Target, a DNA-binding transcriptional regulator with an XRE-family helix-turn-helix domain: MGNNENERLKLIRKALGYSQLDFAQSIGLTQGGYSDIERGKNGLSGKVKLMLINIHKININYLEKNQGEMFFIETPPDQPEVVNTTSDPNAGSDTKDRMIELLQADIKRLNAERDLYIELLQAKDKTIAALERQLKK
Starting binder, a 92-residue helical minibinder: SRRRRERERARIRRDAEEVVEYILRKYPGVEEAAYKGVEFALRAAPMAALRGRPRMERFVEEFAAALVRLMNERFGKERAERALRRAIRRLR

The two are predicted to dock like this:
Amino acid sequence: MGNNENERLKLIRKALGYSQLDFAQSIGLTQGGYSDIERGKNGLSGKVKLMLINIHKININYLEKNQGEMFFIETPPDQPEVVNTTSDPNAGSDTKDRMIELLQADIKRLNAERDLYIELLQAKDKTIAALERQLKK
Amino acid sequence: SRRRRERERARIRRDAEEVVEYILRKYPGVEEAAYKGVEFALRAAPMAALRGRPRMERFVEEFAAALVRLMNERFGKERAERALRRAIRRLR
């Protein structure tokens, strides 16, 4: 079984800056239940993995296979999926207003995503600077 | 609250040290350890920024310090720092 999943989970928690207690609470576990998973006493259930993906945006391929980036990048706002189609019975003259609303939501989401990528690049630069400071000592 | 912040900093330092210790156990060669240490720093820090955790900057600082220190202790300063600089160039 996932031989190193439990160790990668511990690394994820530490990188996010959580104690075991706080991390357990964030995904709906007791501290003891979470500690057993981190120690390798219990495996990671599919339910726990879904909580990790949904709450912390963890890349399941990293967790299970050590492949790819540790986290996915996602927009922070709770934007509605496009679930409203032309099936709305009162979509007559309001169809253009509905389309504008969806496009505005898309623009807002894309702008938020761009801002997150910019922040990501800035964080990478800060990390490189931190490493270079230590090497200069 | 000053003492509370000091305890949190100590925990973050210990956590960072434990991550570095894990990397050094798993990757015993100097080049691979350097590469994996820098890769972890660069993969973790970007996502912390996205998660809005102010503690991530502290973790990154402590991780960088632990990585350089423990690599120097394990492999000698000249070998370790050369490998780390090479890893930074490859991954930046």

The site on the target had two parts. One was a compact patch around Lys14, Ala15 and Leu16, with the neighbouring loop Gly17 to Ser19, the stretch Ile55 to Lys57, and the loop from Glu69 to Ile73. The other was the long C-terminal helix, roughly Leu116 to Leu135, which offered a greasy stripe (Leu120, Ile128, Leu131, Leu135) edged with charged residues. The binder's helix 1 lay near Lys14, helix 2 ran between the two parts, helix 3 touched both, and helix 4 sat along the C-terminal helix. Everything below, structures and outcomes alike, was computed; nobody has checked any of it at the bench. Each trial was compared with the running best, which at first was the starting binder.

Trial 1 combined p.Leu42Glu, p.Ala65Phe and p.Leu67Met. Leu42, on helix 2, had covered the target's Lys124, Thr127 and Ile128; Ala65 sat against Gln134, and Leu67 made only slight contact with Leu131. Predicted affinity after the three edits stood far below that of the running best, so the starting binder was kept. Glu42 held on to Lys124 alone, while Phe65 still met Gln134 and Met67 reached Leu131 more fully. A likely contributor is the charged Glu42, a poor partner for Ile128, but the edits were not separated.

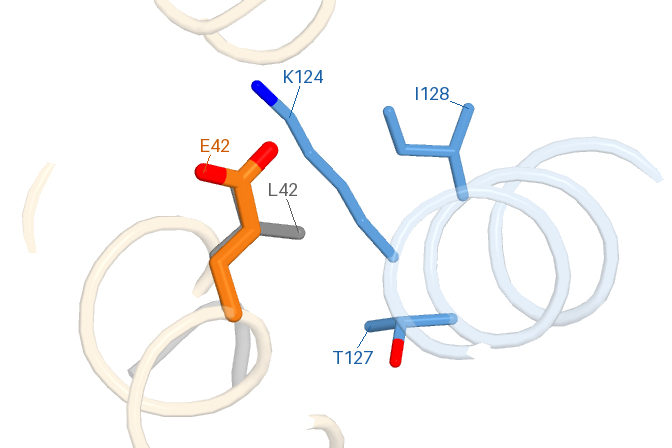
Close-up of p.Leu42Glu with the old side chain in gray, the new one in orange and the target's Lys124, Thr127 and Ile128 in blue. Dashes in these pictures mark polar contacts in a single prediction; only those that persist from model to model count as bonds in the text.

Trial 2 was a single edit, p.Leu91Phe, near the end of helix 4. Leu91 had used its backbone to hydrogen-bond with the target's Lys124. The variant's affinity probably stayed level with the running best, by the model's estimate, and the edit was not carried forward. Phe91 had no lasting contact with the target, and hydrogen bonds from the binder's Arg51 and Arg55 to the target backbone also disappeared. The contacts don't explain why those losses cost so little.

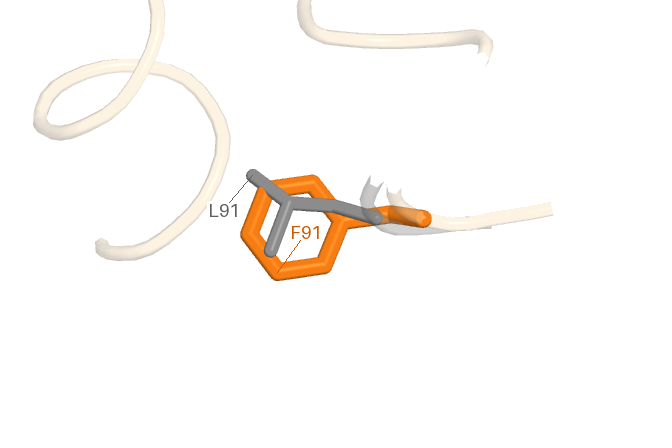
Close-up of p.Leu91Phe, with the old binder laid onto the new pose and no target residue close enough to be drawn.

Trial 3 brought p.Ala48Pro, p.Arg51Phe and p.Leu84Val together. On helix 2, Ala48 had grazed Ala15 and Arg51 had hydrogen-bonded to the backbone of Ile55; on helix 4, Leu84 lay against Leu135. For the binder in complex with the target, the trio was a computed affinity-neutral change, and the running best stayed put. Pro48 rested on Leu16, Phe51 on Lys57, and Val84 kept Leu135. The new apolar contacts may have made up for the lost hydrogen bond, though a three-way edit can't show that.

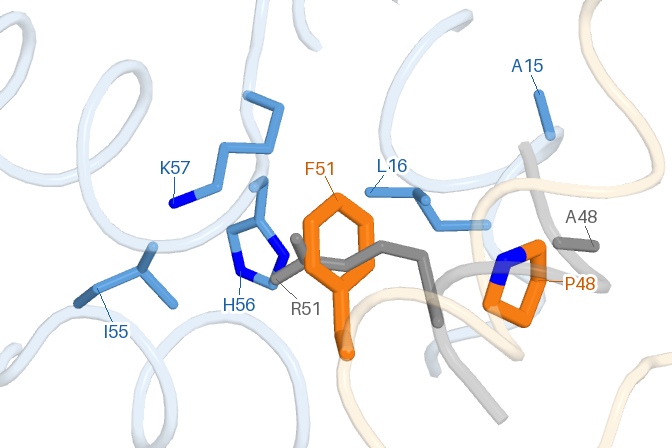
Close-up of p.Arg51Phe and p.Ala48Pro with the target's Ala15, Leu16, Ile55, His56 and Lys57.

Trial 4 tested p.Arg5Glu, a charge reversal near the start of helix 1, where Arg5 had no lasting contact with the target. Entry type: variant; change: p.Arg5Glu; predicted verdict: neutral for binding. It was not adopted. Glu5 touched nothing on the target either, which fits the flat result. Salt bridges from the binder's Glu57 and Glu61 did vanish from the model, but they lie elsewhere and can't be tied to this edit with any confidence.

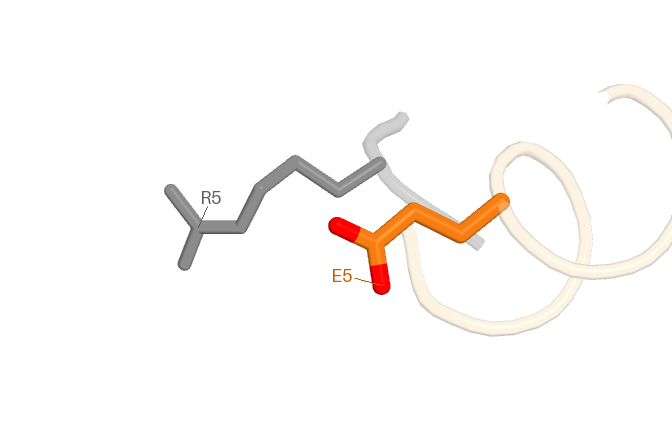
Close-up of p.Arg5Glu, where no target residue is close enough to be drawn.

Trial 5 paired p.Asp15Glu on helix 1 with p.Arg92Val at the C-terminus. Asp15 had formed a salt bridge with the target's Lys14, and Arg92 had formed one with Glu132 while also covering Ile128. The double variant was predicted to bind the target less avidly than the running best, so it was dropped. Glu15 still lay against Lys14 but without the salt bridge, and Val92 kept Ile128 but could not pair with Glu132. Lost charge pairing is the probable reason, with no way to say which end mattered more.

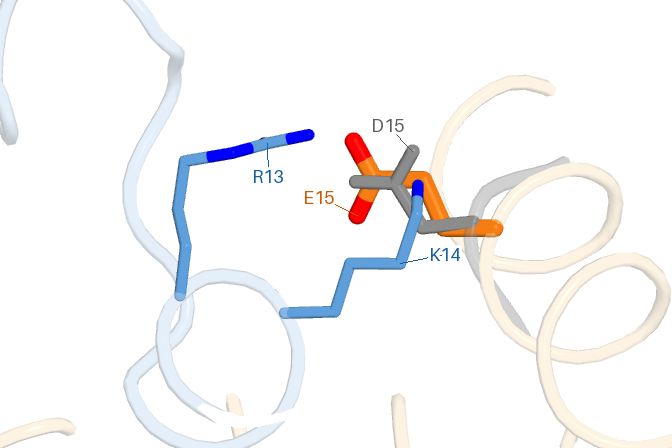
Close-up of p.Asp15Glu with the target's Arg13 and Lys14.

Trial 6 was p.Pro46Gln, on helix 2, where Pro46 had rested against the target's Leu120. The edit was expected, on the model's account, to strengthen the complex with the target, and it became the new running best. Gln46 kept the Leu120 contact. Around it, the binder's Leu50 also reached Leu120, Arg11 gained a hydrogen bond to the backbone of Gly17, and Arg51 moved onto Lys57, while three older polar contacts were lost. Proline generally fits poorly inside a helix, so relief of that strain may be part of the gain.

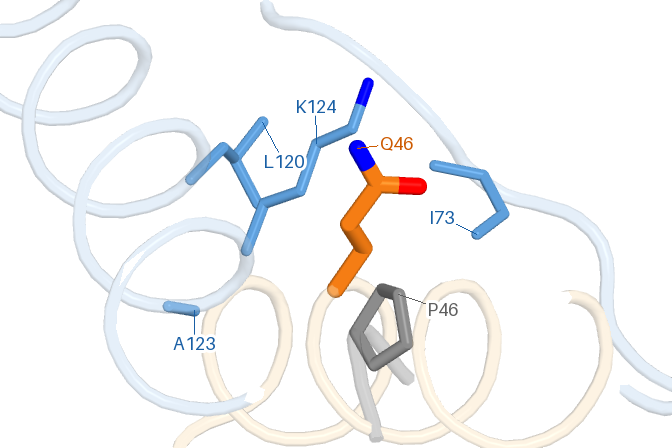
Close-up of p.Pro46Gln with the target's Ile73, Leu120, Ala123 and Lys124.

Trial 7 made the edit p.Phe59Ile on helix 3. In the running best, Phe59 covered Lys14 and Ala15 of the target. Modelled affinity after p.Phe59Ile stood below that of the running best, and Phe59 was retained. Ile59 touched Gly17 instead, and Leu42 lost its hold on Thr127 and Ile128. The smaller, non-aromatic side chain probably couldn't replace the broad ring over Lys14 and Ala15.

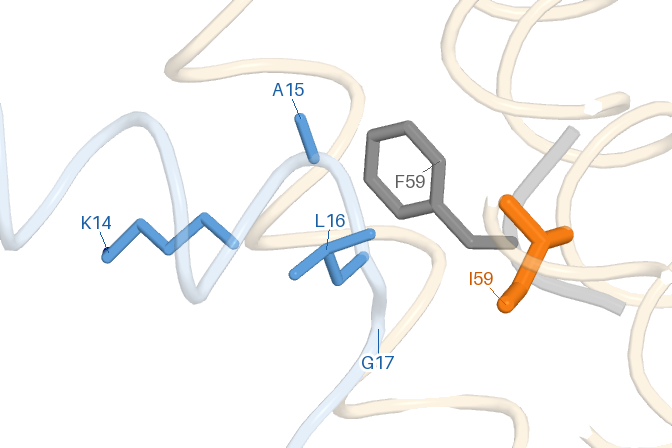
Close-up of p.Phe59Ile with the target's Lys14, Ala15, Leu16 and Gly17.

Trial 8 combined two helix 2 edits, p.Ala45Ile and p.Arg51Glu. Ala45 had sat on Ala123. Arg51 lay along Lys57, a like charge, and formed a salt bridge with the target's Glu74. The pair's predicted affinity probably sank below the running best, which was left unchanged. Ile45 kept Ala123, and Glu51 hydrogen-bonded with Tyr18 and His56. On paper those look like reasonable contacts, so they don't explain the loss, nor is it clear which edit caused it.

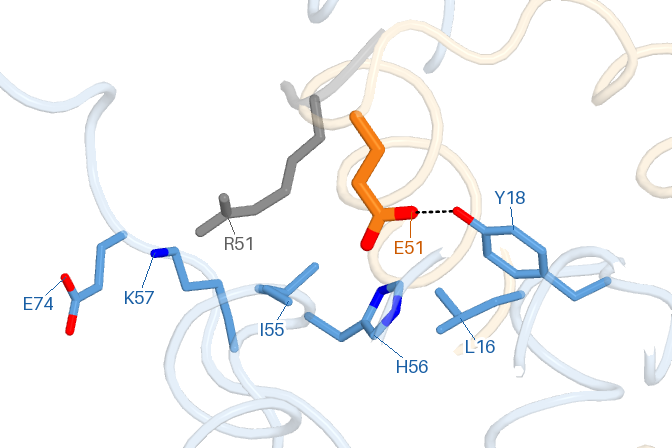
Close-up of p.Arg51Glu with the target's Leu16, Tyr18, Ile55, His56, Lys57 and Glu74.

Trial 9 returned to helix 1 with p.Asp15His. Asp15 was still in contact with Lys14 and salt-bridged to it. For the binder in complex with the target, this was predicted to be a strongly affinity-reducing change, and Asp15 stayed. His15 still touched Lys14, but histidine carries no negative charge to pair with a lysine. That is the likeliest reason, and it agrees with the earlier loss when Glu15 failed to keep the salt bridge.

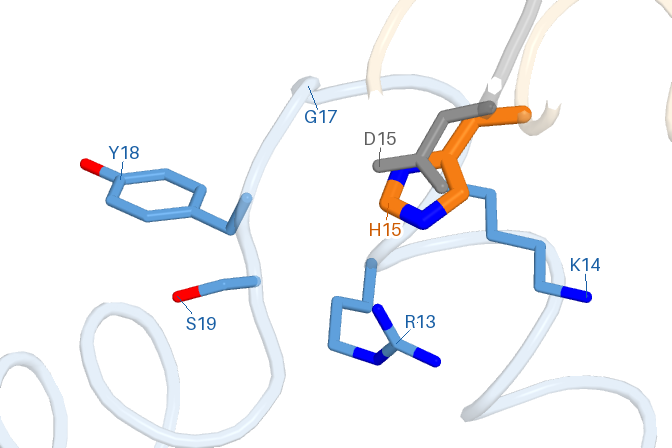
Close-up of p.Asp15His with the target's Arg13, Lys14, Gly17, Tyr18 and Ser19.

Trial 10 joined p.Met47Leu, p.Val60Asn and p.Ile88Val, from helices 2, 3 and 4. Met47 had covered Phe71, Val60 had met Thr127, and Ile88 had sat on Ile128 and Leu131. Entry type: variant; change: all three edits; predicted verdict: destabilizing for binding, by a wide margin. The running best stood. The model couldn't place this variant reliably on the target, so there are no new contacts to interpret. Polar Asn60 in place of an apolar valine is a plausible suspect, but no more than that.

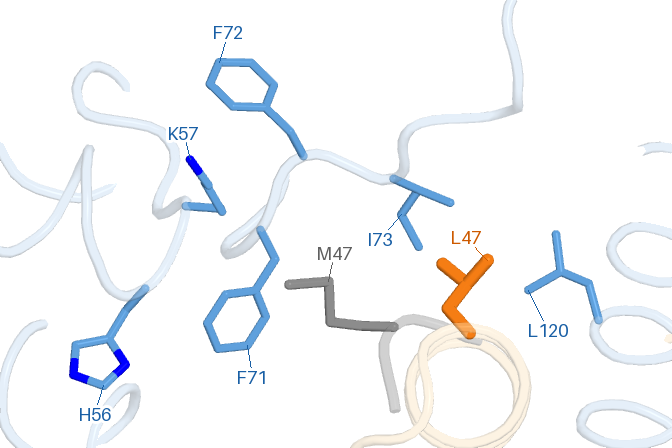
Close-up of p.Met47Leu, with the variant laid onto the earlier design's pose and the target's His56, Lys57, Phe71, Phe72, Ile73 and Leu120 drawn.

Trial 11 put p.Tyr22His on helix 1 together with p.Glu57Arg on helix 3. Tyr22 had rested on the target's Leu11, and Glu57 had no lasting contact in the running best. The double variant was predicted to bind the target more avidly than the running best, and both edits were carried forward. His22 kept Leu11, and Arg57 still had no steady partner. Elsewhere a salt bridge from Arg43 to Glu69 and the Leu50 contact with Leu120 were lost, so the contacts don't account for the gain, and the credit can't be divided.

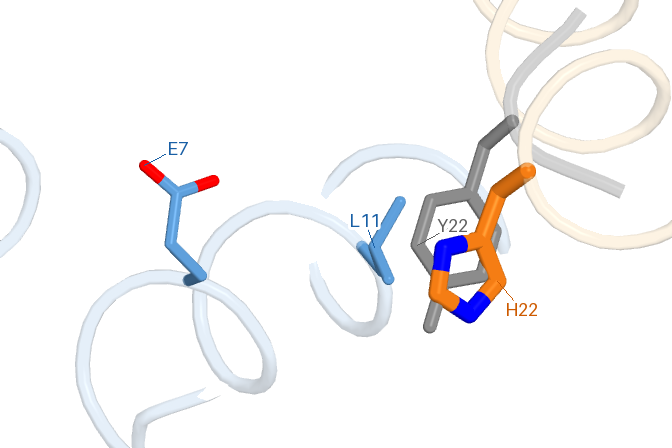
Close-up of p.Tyr22His with the target's Glu7 and Leu11.

Trial 12 reversed a charge on helix 2 with p.Glu39Lys. Glu39 had sat close to the target's Glu69, two negative charges facing each other. The edit was nonetheless expected, in the model, to leave the strength of the complex unchanged, and Glu39 remained. Lys39 did form a salt bridge with Glu69. At the same time, Arg11 lost its hydrogen bonds to the backbone of Gly17 and Tyr18, which may have cancelled the benefit.

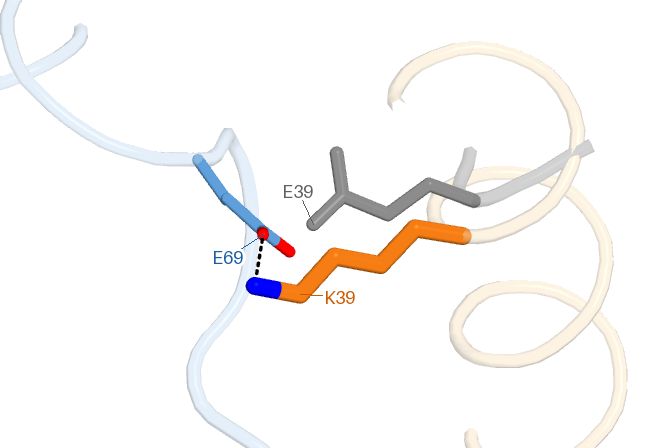
Close-up of p.Glu39Lys with the target's Glu69.

Trial 13 shortened a helix 3 side chain with p.Met56Ala. Met56 had covered Leu16 and Phe71, and its backbone had hydrogen-bonded with that of Leu16. Predicted affinity after the edit stood below that of the running best, so Met56 was kept. Ala56 only skimmed Leu16 and Gly17 and no longer reached Phe71. The simplest inference is that alanine is too small to fill the space between those two apolar residues.

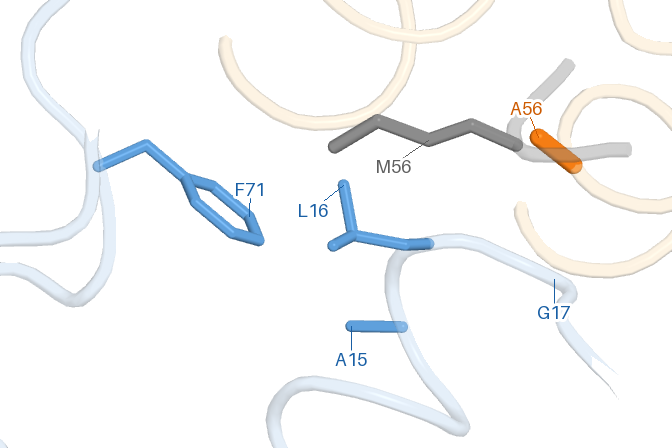
Close-up of p.Met56Ala with the target's Ala15, Leu16, Gly17 and Phe71.

Trial 14 tried p.Glu39Lys again, now with p.Phe40Met and p.Asn72Phe. Glu39 faced Glu69 as before, Phe40 lay on Met70, and Asn72, on helix 3, had no lasting contact. The triple variant's computed affinity probably stayed level with the running best, and none of the edits was adopted. Lys39 touched Glu69, Met40 covered both Met70 and Phe71, and Phe72 found Leu135. Met40 is apolar like the phenylalanine it replaced, which may be why the swap was tolerated.

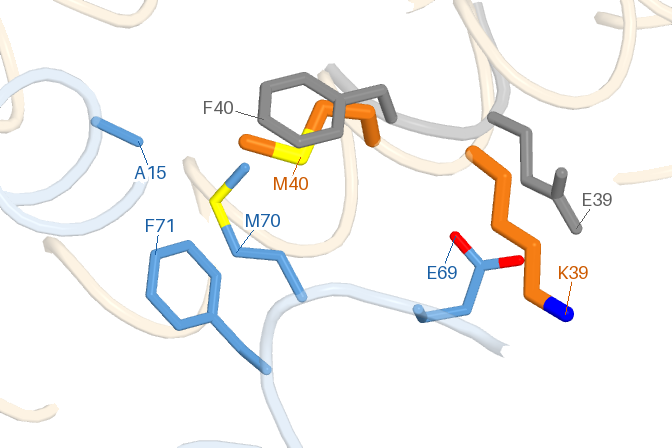
Close-up of p.Phe40Met and p.Glu39Lys with the target's Ala15, Glu69, Met70 and Phe71.

Trial 15 made a gentle swap on helix 2, p.Leu42Ile. Leu42 covered Lys124, Thr127 and Ile128. For the binder in complex with the target, this was predicted to be an affinity-neutral change, and leucine stayed in the running best. Ile42 held the same three residues. The two side chains are similar in size and equally apolar, so a level result makes sense.

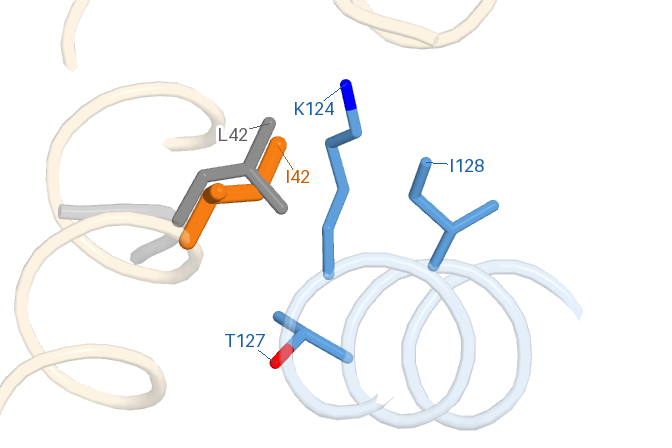
Close-up of p.Leu42Ile with the target's Lys124, Thr127 and Ile128.

Trial 16 combined p.Ala41Lys and p.Arg51Lys on helix 2 with p.Arg55Gln on helix 3. Ala41 had only brushed Thr127. Arg51 lay on Lys57 and was salt-bridged to Glu74, while Arg55 covered Gly17 and Tyr18 and was salt-bridged to Asp22. Entry type: variant; change: all three edits; predicted verdict: stabilizing for binding. The trio became the running best. Lys41 now hydrogen-bonded with Thr127 and lay against it, Lys51 hardly met Ile55 and Lys57, and Gln55 kept Gly17. The new Lys41 contact may have helped, but this trial alone can't isolate it.

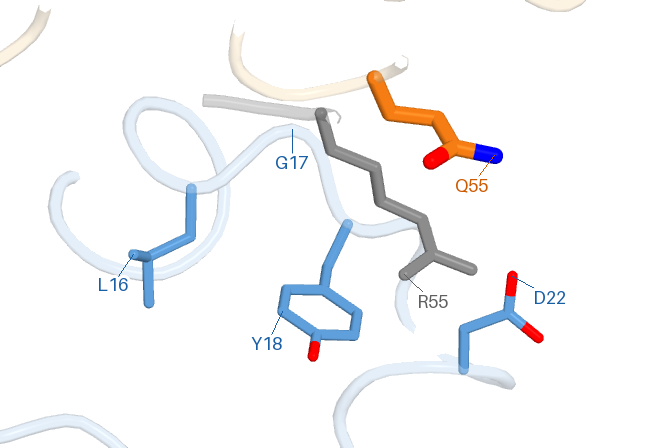
Close-up of p.Arg55Gln with the target's Leu16, Gly17, Tyr18 and Asp22.

Trial 17 set p.Lys41Ala and p.Gln55Arg, which undid two recent edits, alongside p.Met56Ala. Lys41 held Thr127, Gln55 sat on Gly17, and Met56 covered Leu16 and Phe71. The variant was predicted to bind the target far less avidly than the running best, which therefore stood. Ala41 barely reached Thr127, Arg55 still met Gly17, and Ala56 lost Phe71. The shortened residue 56 probably accounts for part of the drop, since p.Met56Ala also lost on its own; the shares of the other two remain unknown.

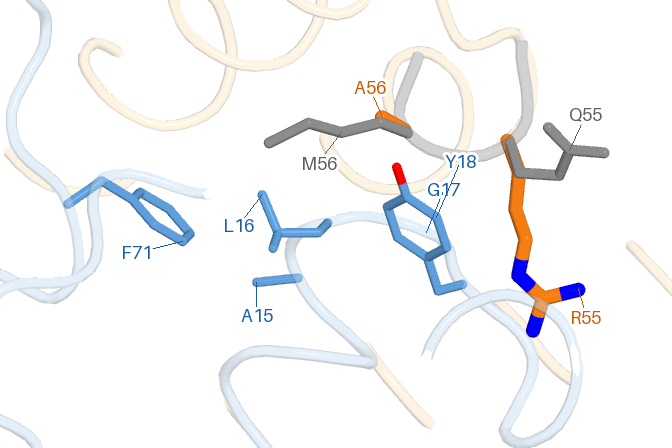
Close-up of p.Met56Ala and p.Gln55Arg with the target's Ala15, Leu16, Gly17, Tyr18 and Phe71.

That left the result of trial 16 as the overall best, predicted to bind far better than the starting binder. It carried p.Tyr22His, p.Ala41Lys, p.Pro46Gln, p.Arg51Lys, p.Arg55Gln and p.Glu57Arg.

Final binder: SRRRRERERARIRRDAEEVVEHILRKYPGVEEAAYKGVEFKLRAAQMAALKGRPQMRRFVEEFAAALVRLMNERFGKERAERALRRAIRRLR

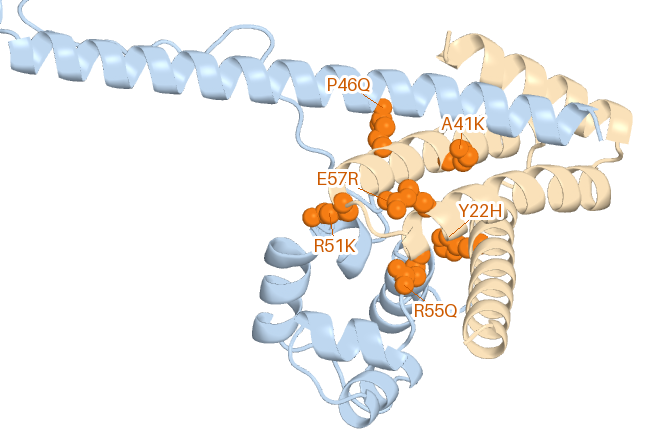
The whole final complex, with the target in pale blue, the binder in pale orange and the side chains that differ from the start as orange spheres.

As for what this target wants, the predictions favored a negative charge at binder position 15, and specifically aspartate, to pair with the target's Lys14; glutamate there was part of a losing pair, and histidine lost heavily alone. They favored a broad aromatic at 59, over Lys14 and Ala15, and a long apolar side chain at 56, between Leu16 and Phe71. Position 42 should stay apolar against Thr127 and Ile128: leucine and isoleucine came out level, while glutamate appeared in a badly losing trio. Position 40 accepted phenylalanine, and methionine within a neutral set, beside Met70.

Glutamine at 46 was the one gain that belonged to a single edit. Lysine at 41, reaching Thr127, looked useful but always changed in company, and the same doubt covers histidine at 22, arginine at 57 and glutamine at 55. Position 51 was forgiving: phenylalanine was in a neutral set and lysine in a winning one, though glutamate was in a losing pair. Neither charge at 39 had a clear edge, and phenylalanine at 91 changed little. In the final model, Leu50, Leu84 and Ile88 also lined the greasy stripe of the C-terminal helix, and Arg92 paired with Glu132. Those contacts look worth keeping, though no trial tested any of them alone.

What to avoid, on these predictions, is losing the charge pairing with Lys14, trimming the apolar side chains that meet Ala15, Leu16 and Phe71, or placing a negative charge against Ile128. A new contact in a model is no guarantee of a gain, either: Lys39 found its salt bridge with Glu69 and the predicted affinity didn't move.